Q: Which surface of the target, an archaeal nascent polypeptide-associated complex protein, does this minibinder cover?

Target: MLGRKMSPRALARTLKRMGITVKEIPDATEVTIRTGTEIIVIEEPKIQVMKMQGEEIFQITGKTVRKPLVVEERIEIPDEDVKLVAEQVGCSLEEAEKALIESKGDIAEAIIRLRAEKK

Starting binder: GDEEKIEIEIRTKNGVETYTVERDPDKGLLFVYESDSESESVAVINFAPKGKKISKEKFKKLLEAQIMFFQVFHPDNDDYLDPLERLLKEVDQ

Modelled complex:
């Protein structure tokens, strides 16, 4: 059985009785949320600010795109090392950099790995 | 607490506002999102921007208000209501 939907006026009366005010943030175009593990982008967000007894809560809804936080656990790979590996193997700079990251900056291991893959 | 800090950036036509919040469900701050239905991923997110703690009972009432708001203004979008109703059940435990 479908229940009767509350009218906007009845909602306003109910919220006032609860001590809650609501406003929307107009013209929001994007929300970006950065956590320790991911980045969440919310497109065309709907944002309400609700206040009760001096406390405010932002409430955000919308369509999301999730990206992993690309934490390059910073393995310092000098550009010189990337060029060296690429020259020694005959591969692209991108391939050399990837191999160095996987080898934790060890040039010899990266070269060996790349040469094994070419065969 | 010493829990994960989350940065939230809200972009509008008039500029950008940035908030740093803690994820702490025991203090009434709750971060909820939902992975995709068949065509879209949607999220519902609640946070208190000023670092003030919010009691579980206040958070429950604000969540009930959010559900009522969506029922009035977004009645045909179960993608938002279902996650909110599940969250309300979890808070009630």
């Amino acid at each position: 059985m479908l229940g009767r939907k509350m009218s906007p006026r009845a909602l306003a009366r109910t919220l006032k009785r609860m001590g809650i005010t609501v406003k929307e943030i107009p013209d929001a175009t994007e929300v970006t949320i950065r956590t320790g593990t991911e980045i969440i982008v919310i497109e065309e967000p709907k944002i309400q600010v609700m206040k009760m007894q001096g406390e405010e809560i932002f409430q955000i809804t919308g369509k999301t795109v999730r990206k992993p936080l690309v934490v390059e656990e910073r393995i310092e790979i000098p550009d010189e090392d990337v060029k060296l590996v690429a020259e020694q193997v005959g591969c692209s700079l991108e391939e050399a950099e990837k191999a160095l990251i996987e080898s934790k900056g060890d040039i010899a291991e990266a070269i060996i790995r790349l040469r094994a893959e070419k065969k | 607490g010493d829990e994960e800090k989350i940065e939230i950036e809200i972009r509008t036509k008039n500029g950008v506002e940035t908030y740093t919040v803690e994820r702490d469900p025991d203090k009434g701050l709750l971060f909820v999102y939902e992975s995709d239905s068949e065509s879209e991923s949607v999220a519902v997110i609640n946070f208190a921007p000023k670092g003030k703690k919010i009691s579980k009972e206040k958070f429950k009432k604000l969540l009930e208000a959010q559900i009522m708001f969506f029922q009035v203004f977004h009645p045909d979008n179960d993608d938002y209501l279902d996650p909110l109703e599940r969250l309300l059940k979890e808070v009630d435990q």

A: It covers two exposed strand edges and the faces beside them. The binder's first strand pairs with target residues Asp27 to Arg34, and its fourth with Phe58 to Thr64. Its first helix lies across the target's sheet and reaches the helix bearing Leu11 and Met18. All structures and binding outcomes here are computed from models, not measured.

Q: What does p.Lys58Met do in the binder's first helix?

A: It is predicted to strengthen binding, and becomes the baseline. Lysine touches target Met52 and hydrogen-bonds to Gln53; methionine gives up that bond and rests against Met52 and Glu55. A flexible chain without a positive charge may suit this spot.

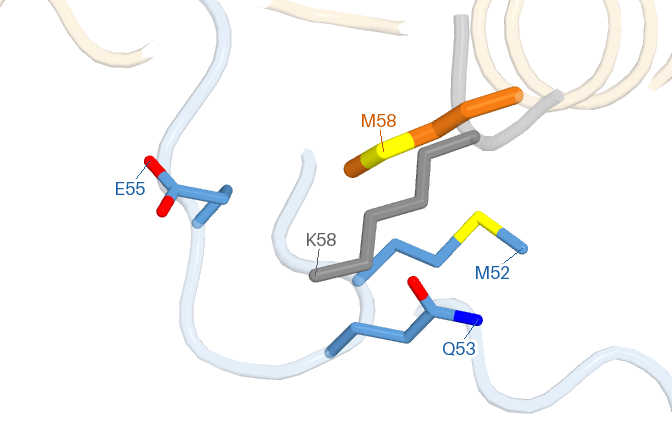
Substitution p.Lys58Met beside target Met52, Gln53 and Glu55, with the old side chain gray, the new one orange and target residues blue. Dashes in these pictures mark polar contacts in a single prediction; the text follows the consensus of the predictions, so the two can differ.

Q: And p.Ile6Ala with p.Ala65Thr?

A: Predicted affinity decreases. Alanine only grazes target Thr35, where isoleucine was seated. In the helix, threonine keeps target Met50 but loses Ile20, perhaps because a branched, polar group fits this greasy patch poorly. Either substitution could be responsible.

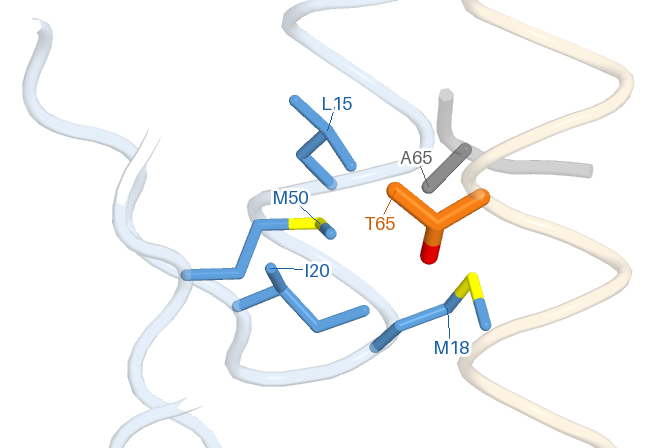
Substitution p.Ala65Thr near target Ile20 and Met50.

Q: How do p.Leu62His and p.Val72Thr fare?

A: Together they are predicted to be harmful. Histidine retains target Met52 and Ile57 but loses Ile20 and Met50. Threonine hydrogen-bonds to the backbone of target Met6 while leaving Pro8. Both bring polarity to nonpolar surfaces, a plausible cost.

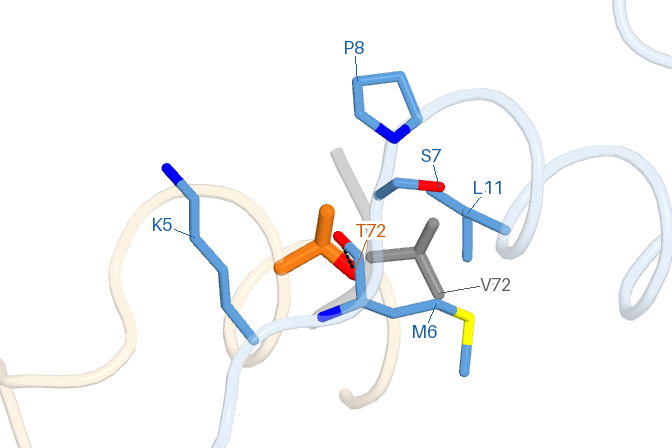
Substitution p.Val72Thr near target Met6, Pro8 and Leu11, with the old binder overlaid on the new pose.

Q: What about p.Met58Glu plus p.Met68Ile?

A: Predicted affinity is about the same, so the baseline stays. Glutamate still touches target Met52, suggesting that position 58 need not be hydrophobic. Ile68 keeps target Met6 and trades Thr14 and Met18 for Leu11, remaining on a largely nonpolar surface.

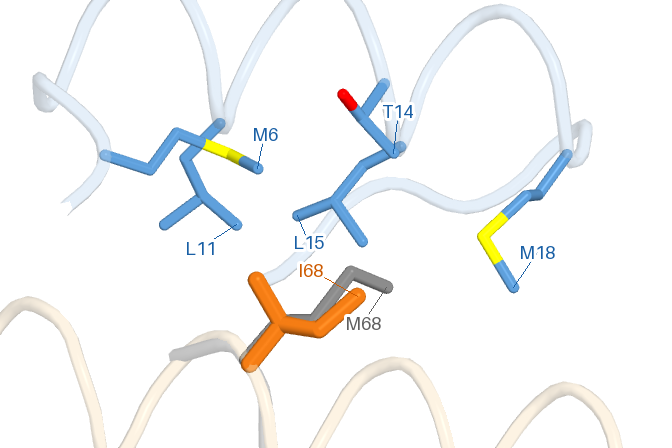
Substitution p.Met68Ile among target Met6, Leu11, Thr14 and Met18.

Q: Next, p.Phe69Met?

A: This is expected to reduce affinity. The phenylalanine ring spans target Val22, Glu24 and Gln48, whereas methionine lies against Leu11 and Val22. A broad, flat side chain probably covers this part of the sheet better.

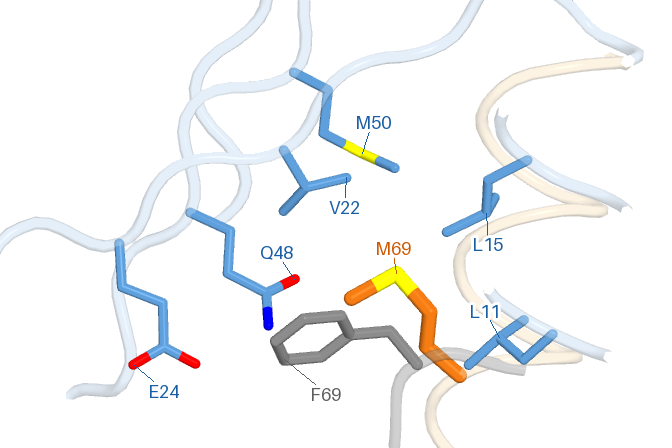
Substitution p.Phe69Met near target Leu11, Val22, Glu24 and Gln48.

Q: What follows from p.Glu4Val and p.Gln66Phe?

A: Predicted affinity is far lower. Neither residue at loop position 4 makes a lasting target contact. Gln66, however, hydrogen-bonds to target Gln48, Gln59 and Thr61, and phenylalanine cannot replace those bonds, though it touches Met50, Ile57 and Gln59. Losing that network is the likelier cause.

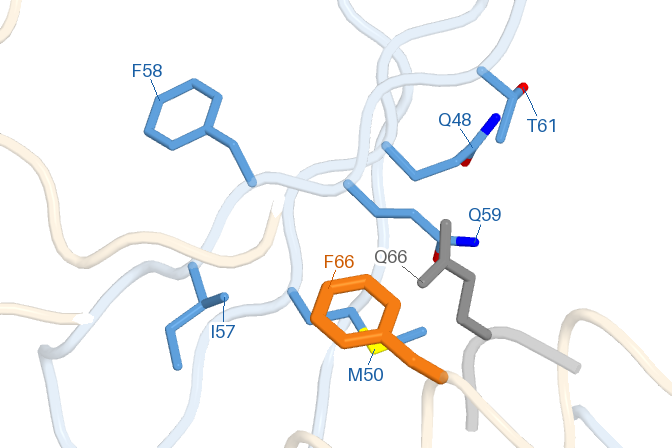
Substitution p.Gln66Phe near target Gln48, Met50, Gln59 and Thr61.

Q: How about p.Ala43Pro with p.Tyr80Ile?

A: The pair is predicted to weaken binding. Proline lacks an amide hydrogen, and the fourth strand loses backbone bonds to target Gly62 and Thr64. Tyr80, in the second helix, bonds to the backbone of target Glu44 and covers Lys46 and Thr61 through Lys63; isoleucine reaches only Thr61. Both losses may matter.

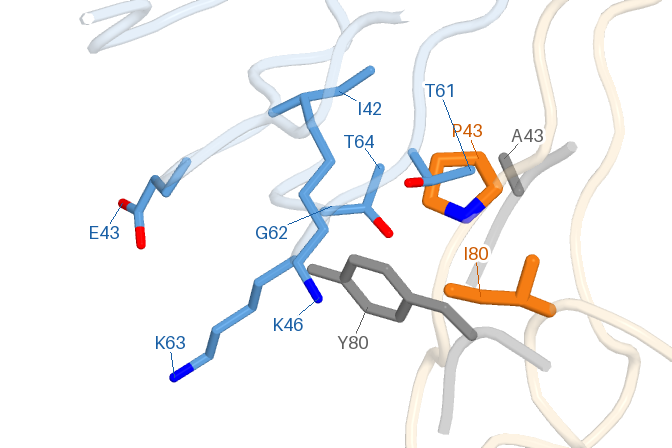
Substitutions p.Ala43Pro and p.Tyr80Ile near target Lys46, Thr61, Gly62 and Thr64.

Q: And p.Glu4Arg alongside p.Met58Ile?

A: Predicted affinity is lower. Arg4 finds no steady partner, while isoleucine keeps target Met52 and Glu55 and adds Gln53. These contacts do not explain the decline, although binder Asn46 loses its bond to target Gln59 elsewhere.

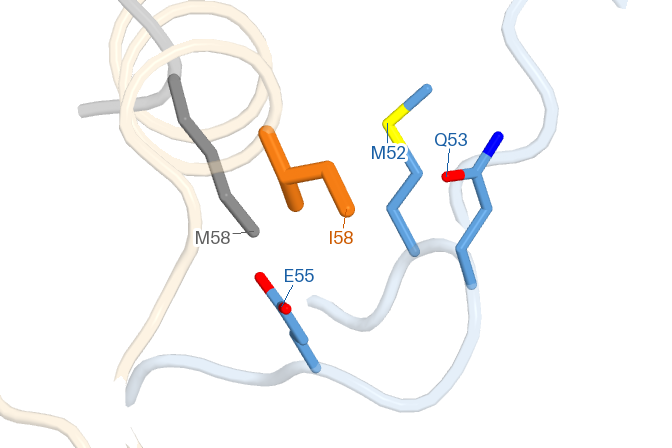
Substitution p.Met58Ile beside target Met52, Gln53 and Glu55.

Q: What does p.His74Arg do in the loop after the first helix?

A: It is predicted to be harmful. Histidine hydrogen-bonds to target Glu24 and rests against Lys46. Arginine loses both interactions and brings a positive charge near Lys46, so this site seems to prefer the compact, mostly neutral ring.

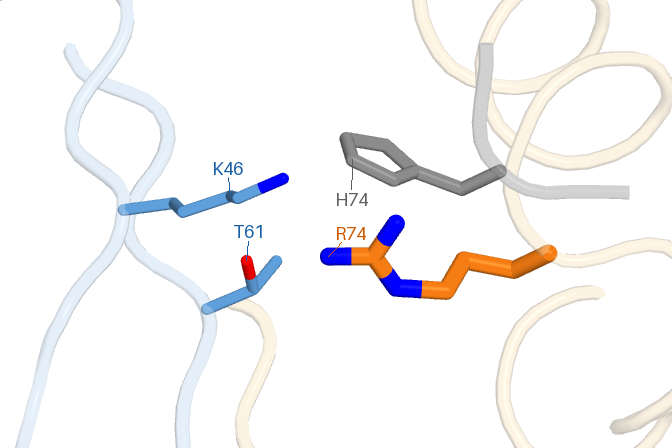
Substitution p.His74Arg near target Lys46 and Thr61, with the old binder overlaid on the new pose.

Q: What of p.Glu9Met and p.Lys13Ser?

A: They are predicted to be harmless, with no clear gain, and are not kept. Met9 preserves the first strand's backbone pairing with target Thr32 and also leans on that residue. Ser13, in the following loop, still hydrogen-bonds to target Asp27. Side-chain identity seems secondary here.

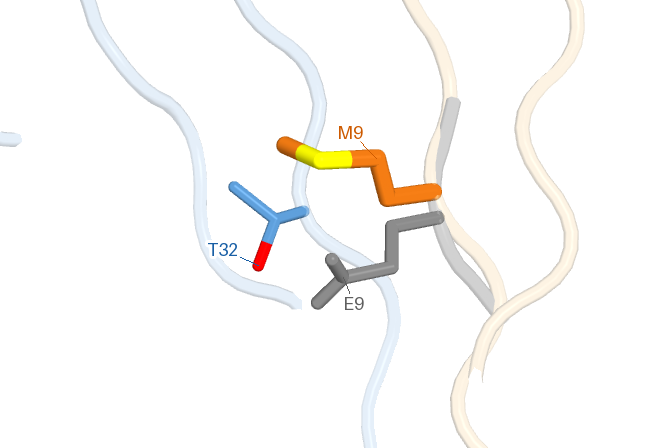
Substitution p.Glu9Met beside target Thr32.

Q: Then p.Glu7Met with p.Ile45Arg?

A: Predicted affinity barely moves, leaving the baseline in place. Backbone bonds to target Arg34 and Ile60 survive, and methionine adds contact with Arg34. Arginine leaves target Ile33 and Ile42 for Ile40 and a hydrogen bond to Thr64, but approaches the like-charged Arg66. Gains and losses may cancel.

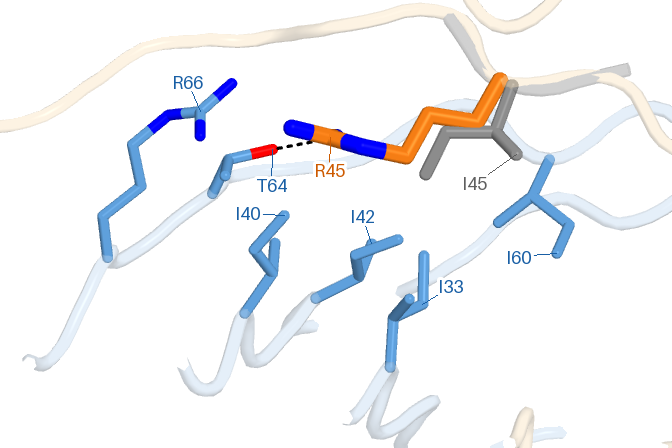
Substitution p.Ile45Arg among target Ile33, Ile40, Ile42, Thr64 and Arg66.

Q: How does the variant with p.Glu40Lys and p.Ala43Ile compare?

A: Predicted affinity is essentially unchanged, so the baseline holds. Lys40, in a loop, touches target Lys63 despite their matching charges. Ile43 adds contact with target Ile42 and Thr64 and, unlike proline, preserves the backbone bond to Gly62.

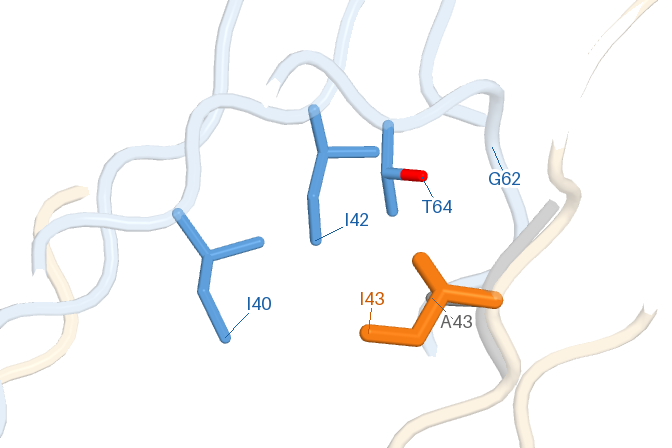
Substitution p.Ala43Ile near target Ile42, Gly62 and Thr64.

Q: What happens with p.Ile45Val and p.Phe69Trp?

A: This variant is expected to enhance affinity, and both substitutions enter the baseline. Valine keeps target Ile33 and the backbone bond to Ile60, but loses Ile42. Tryptophan covers target Val22, Glu24 and Gln48 as phenylalanine does, and its ring NH can donate the new hydrogen bond to Glu24. That bond is a plausible contributor, but neither substitution appears alone.

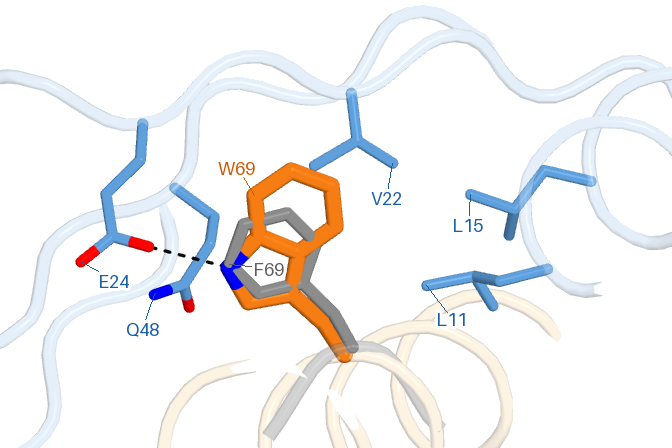
Substitution p.Phe69Trp near target Val22, Glu24 and Gln48.

Q: And p.Trp69Ile from there?

A: Predicted affinity decreases. Like methionine, isoleucine contacts target Leu11 and Val22 but misses Glu24 and Gln48. Binder His74 also loses its bond to Glu24. Hydrophobicity alone appears insufficient without an aromatic ring's reach.

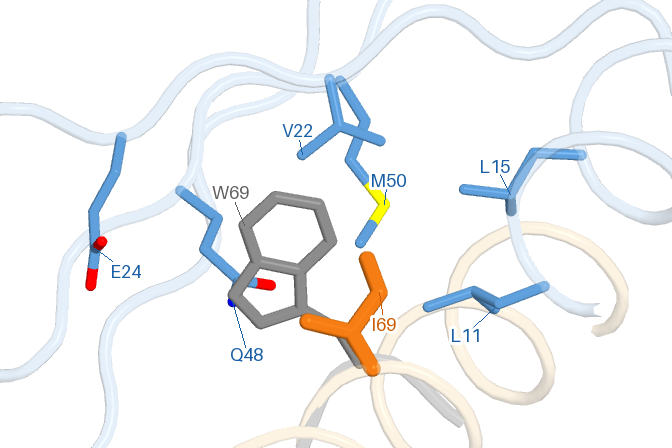
Substitution p.Trp69Ile near target Leu11, Val22, Glu24 and Gln48.

Q: What about p.Asn77Tyr, in the loop before the second helix?

A: It is predicted to weaken binding. Asparagine only brushes target Lys46, while tyrosine presses against it and forms a hydrogen bond. But binder Tyr80 loses its hold on Lys46 and the Glu44 backbone, suggesting that the two tyrosines compete.

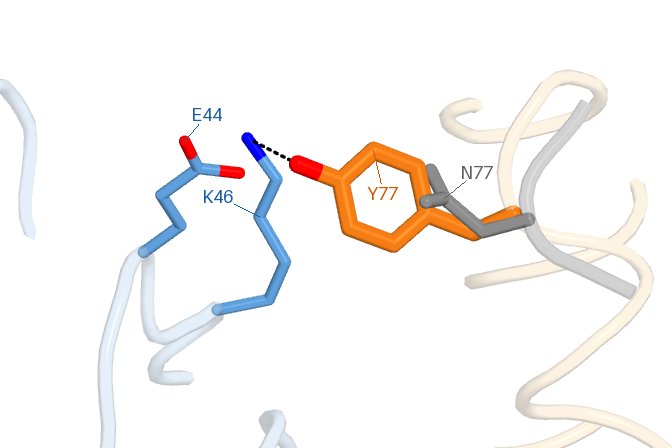
Substitution p.Asn77Tyr beside target Glu44 and Lys46.

Q: And p.Ser41Glu combined with p.His74Arg?

A: Predicted affinity is lower. Glu41 keeps the fourth strand's pairing with target Thr64 and forms a salt bridge with Arg66. Arg74 now bridges to target Glu24, but binder Trp69 loses its bond there, and Gln66 its bond to target Thr61. The new charge pairs apparently do not make up for replacing histidine.

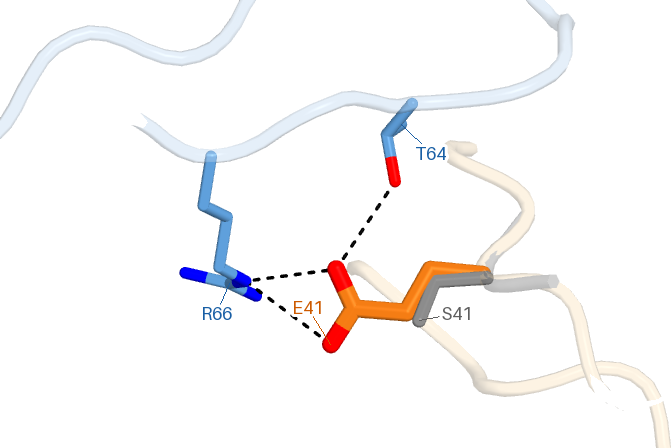
Substitution p.Ser41Glu near target Thr64 and Arg66.

Q: Which design comes out best overall?

A: The one carrying p.Lys58Met, p.Ile45Val and p.Phe69Trp. Its predicted affinity is far higher than the starting binder's, and its interface is modelled with confidence.

Final binder: GDEEKIEIEIRTKNGVETYTVERDPDKGLLFVYESDSESESVAVVNFAPKGKKISKEMFKKLLEAQIMWFQVFHPDNDDYLDPLERLLKEVDQ

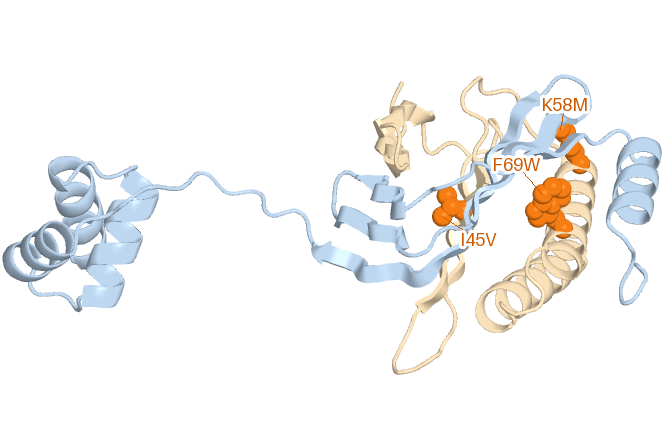
The final complex, with the target pale blue, the binder pale orange and side chains that differ from the start as orange spheres.

Q: What does this target want from a binder?

A: The predictions favor backbone pairing along both strand edges, with varied side chains tolerated at binder positions 7, 9, 43 and 45. In the first helix they favor an aromatic at 69, with tryptophan able to bond to target Glu24, and glutamine at 66 for target Gln48, Gln59 and Thr61. Methionine at 58 is preferred to lysine, and histidine suits 74. Paired substitutions suggest, less firmly, keeping Ile6, Leu62, Ala65 and Val72 nonpolar and retaining Tyr80.

The predictions argue against proline in a pairing strand, aliphatic residues at 69, phenylalanine at 66, arginine at 74, and bulk at 77 that disturbs Tyr80.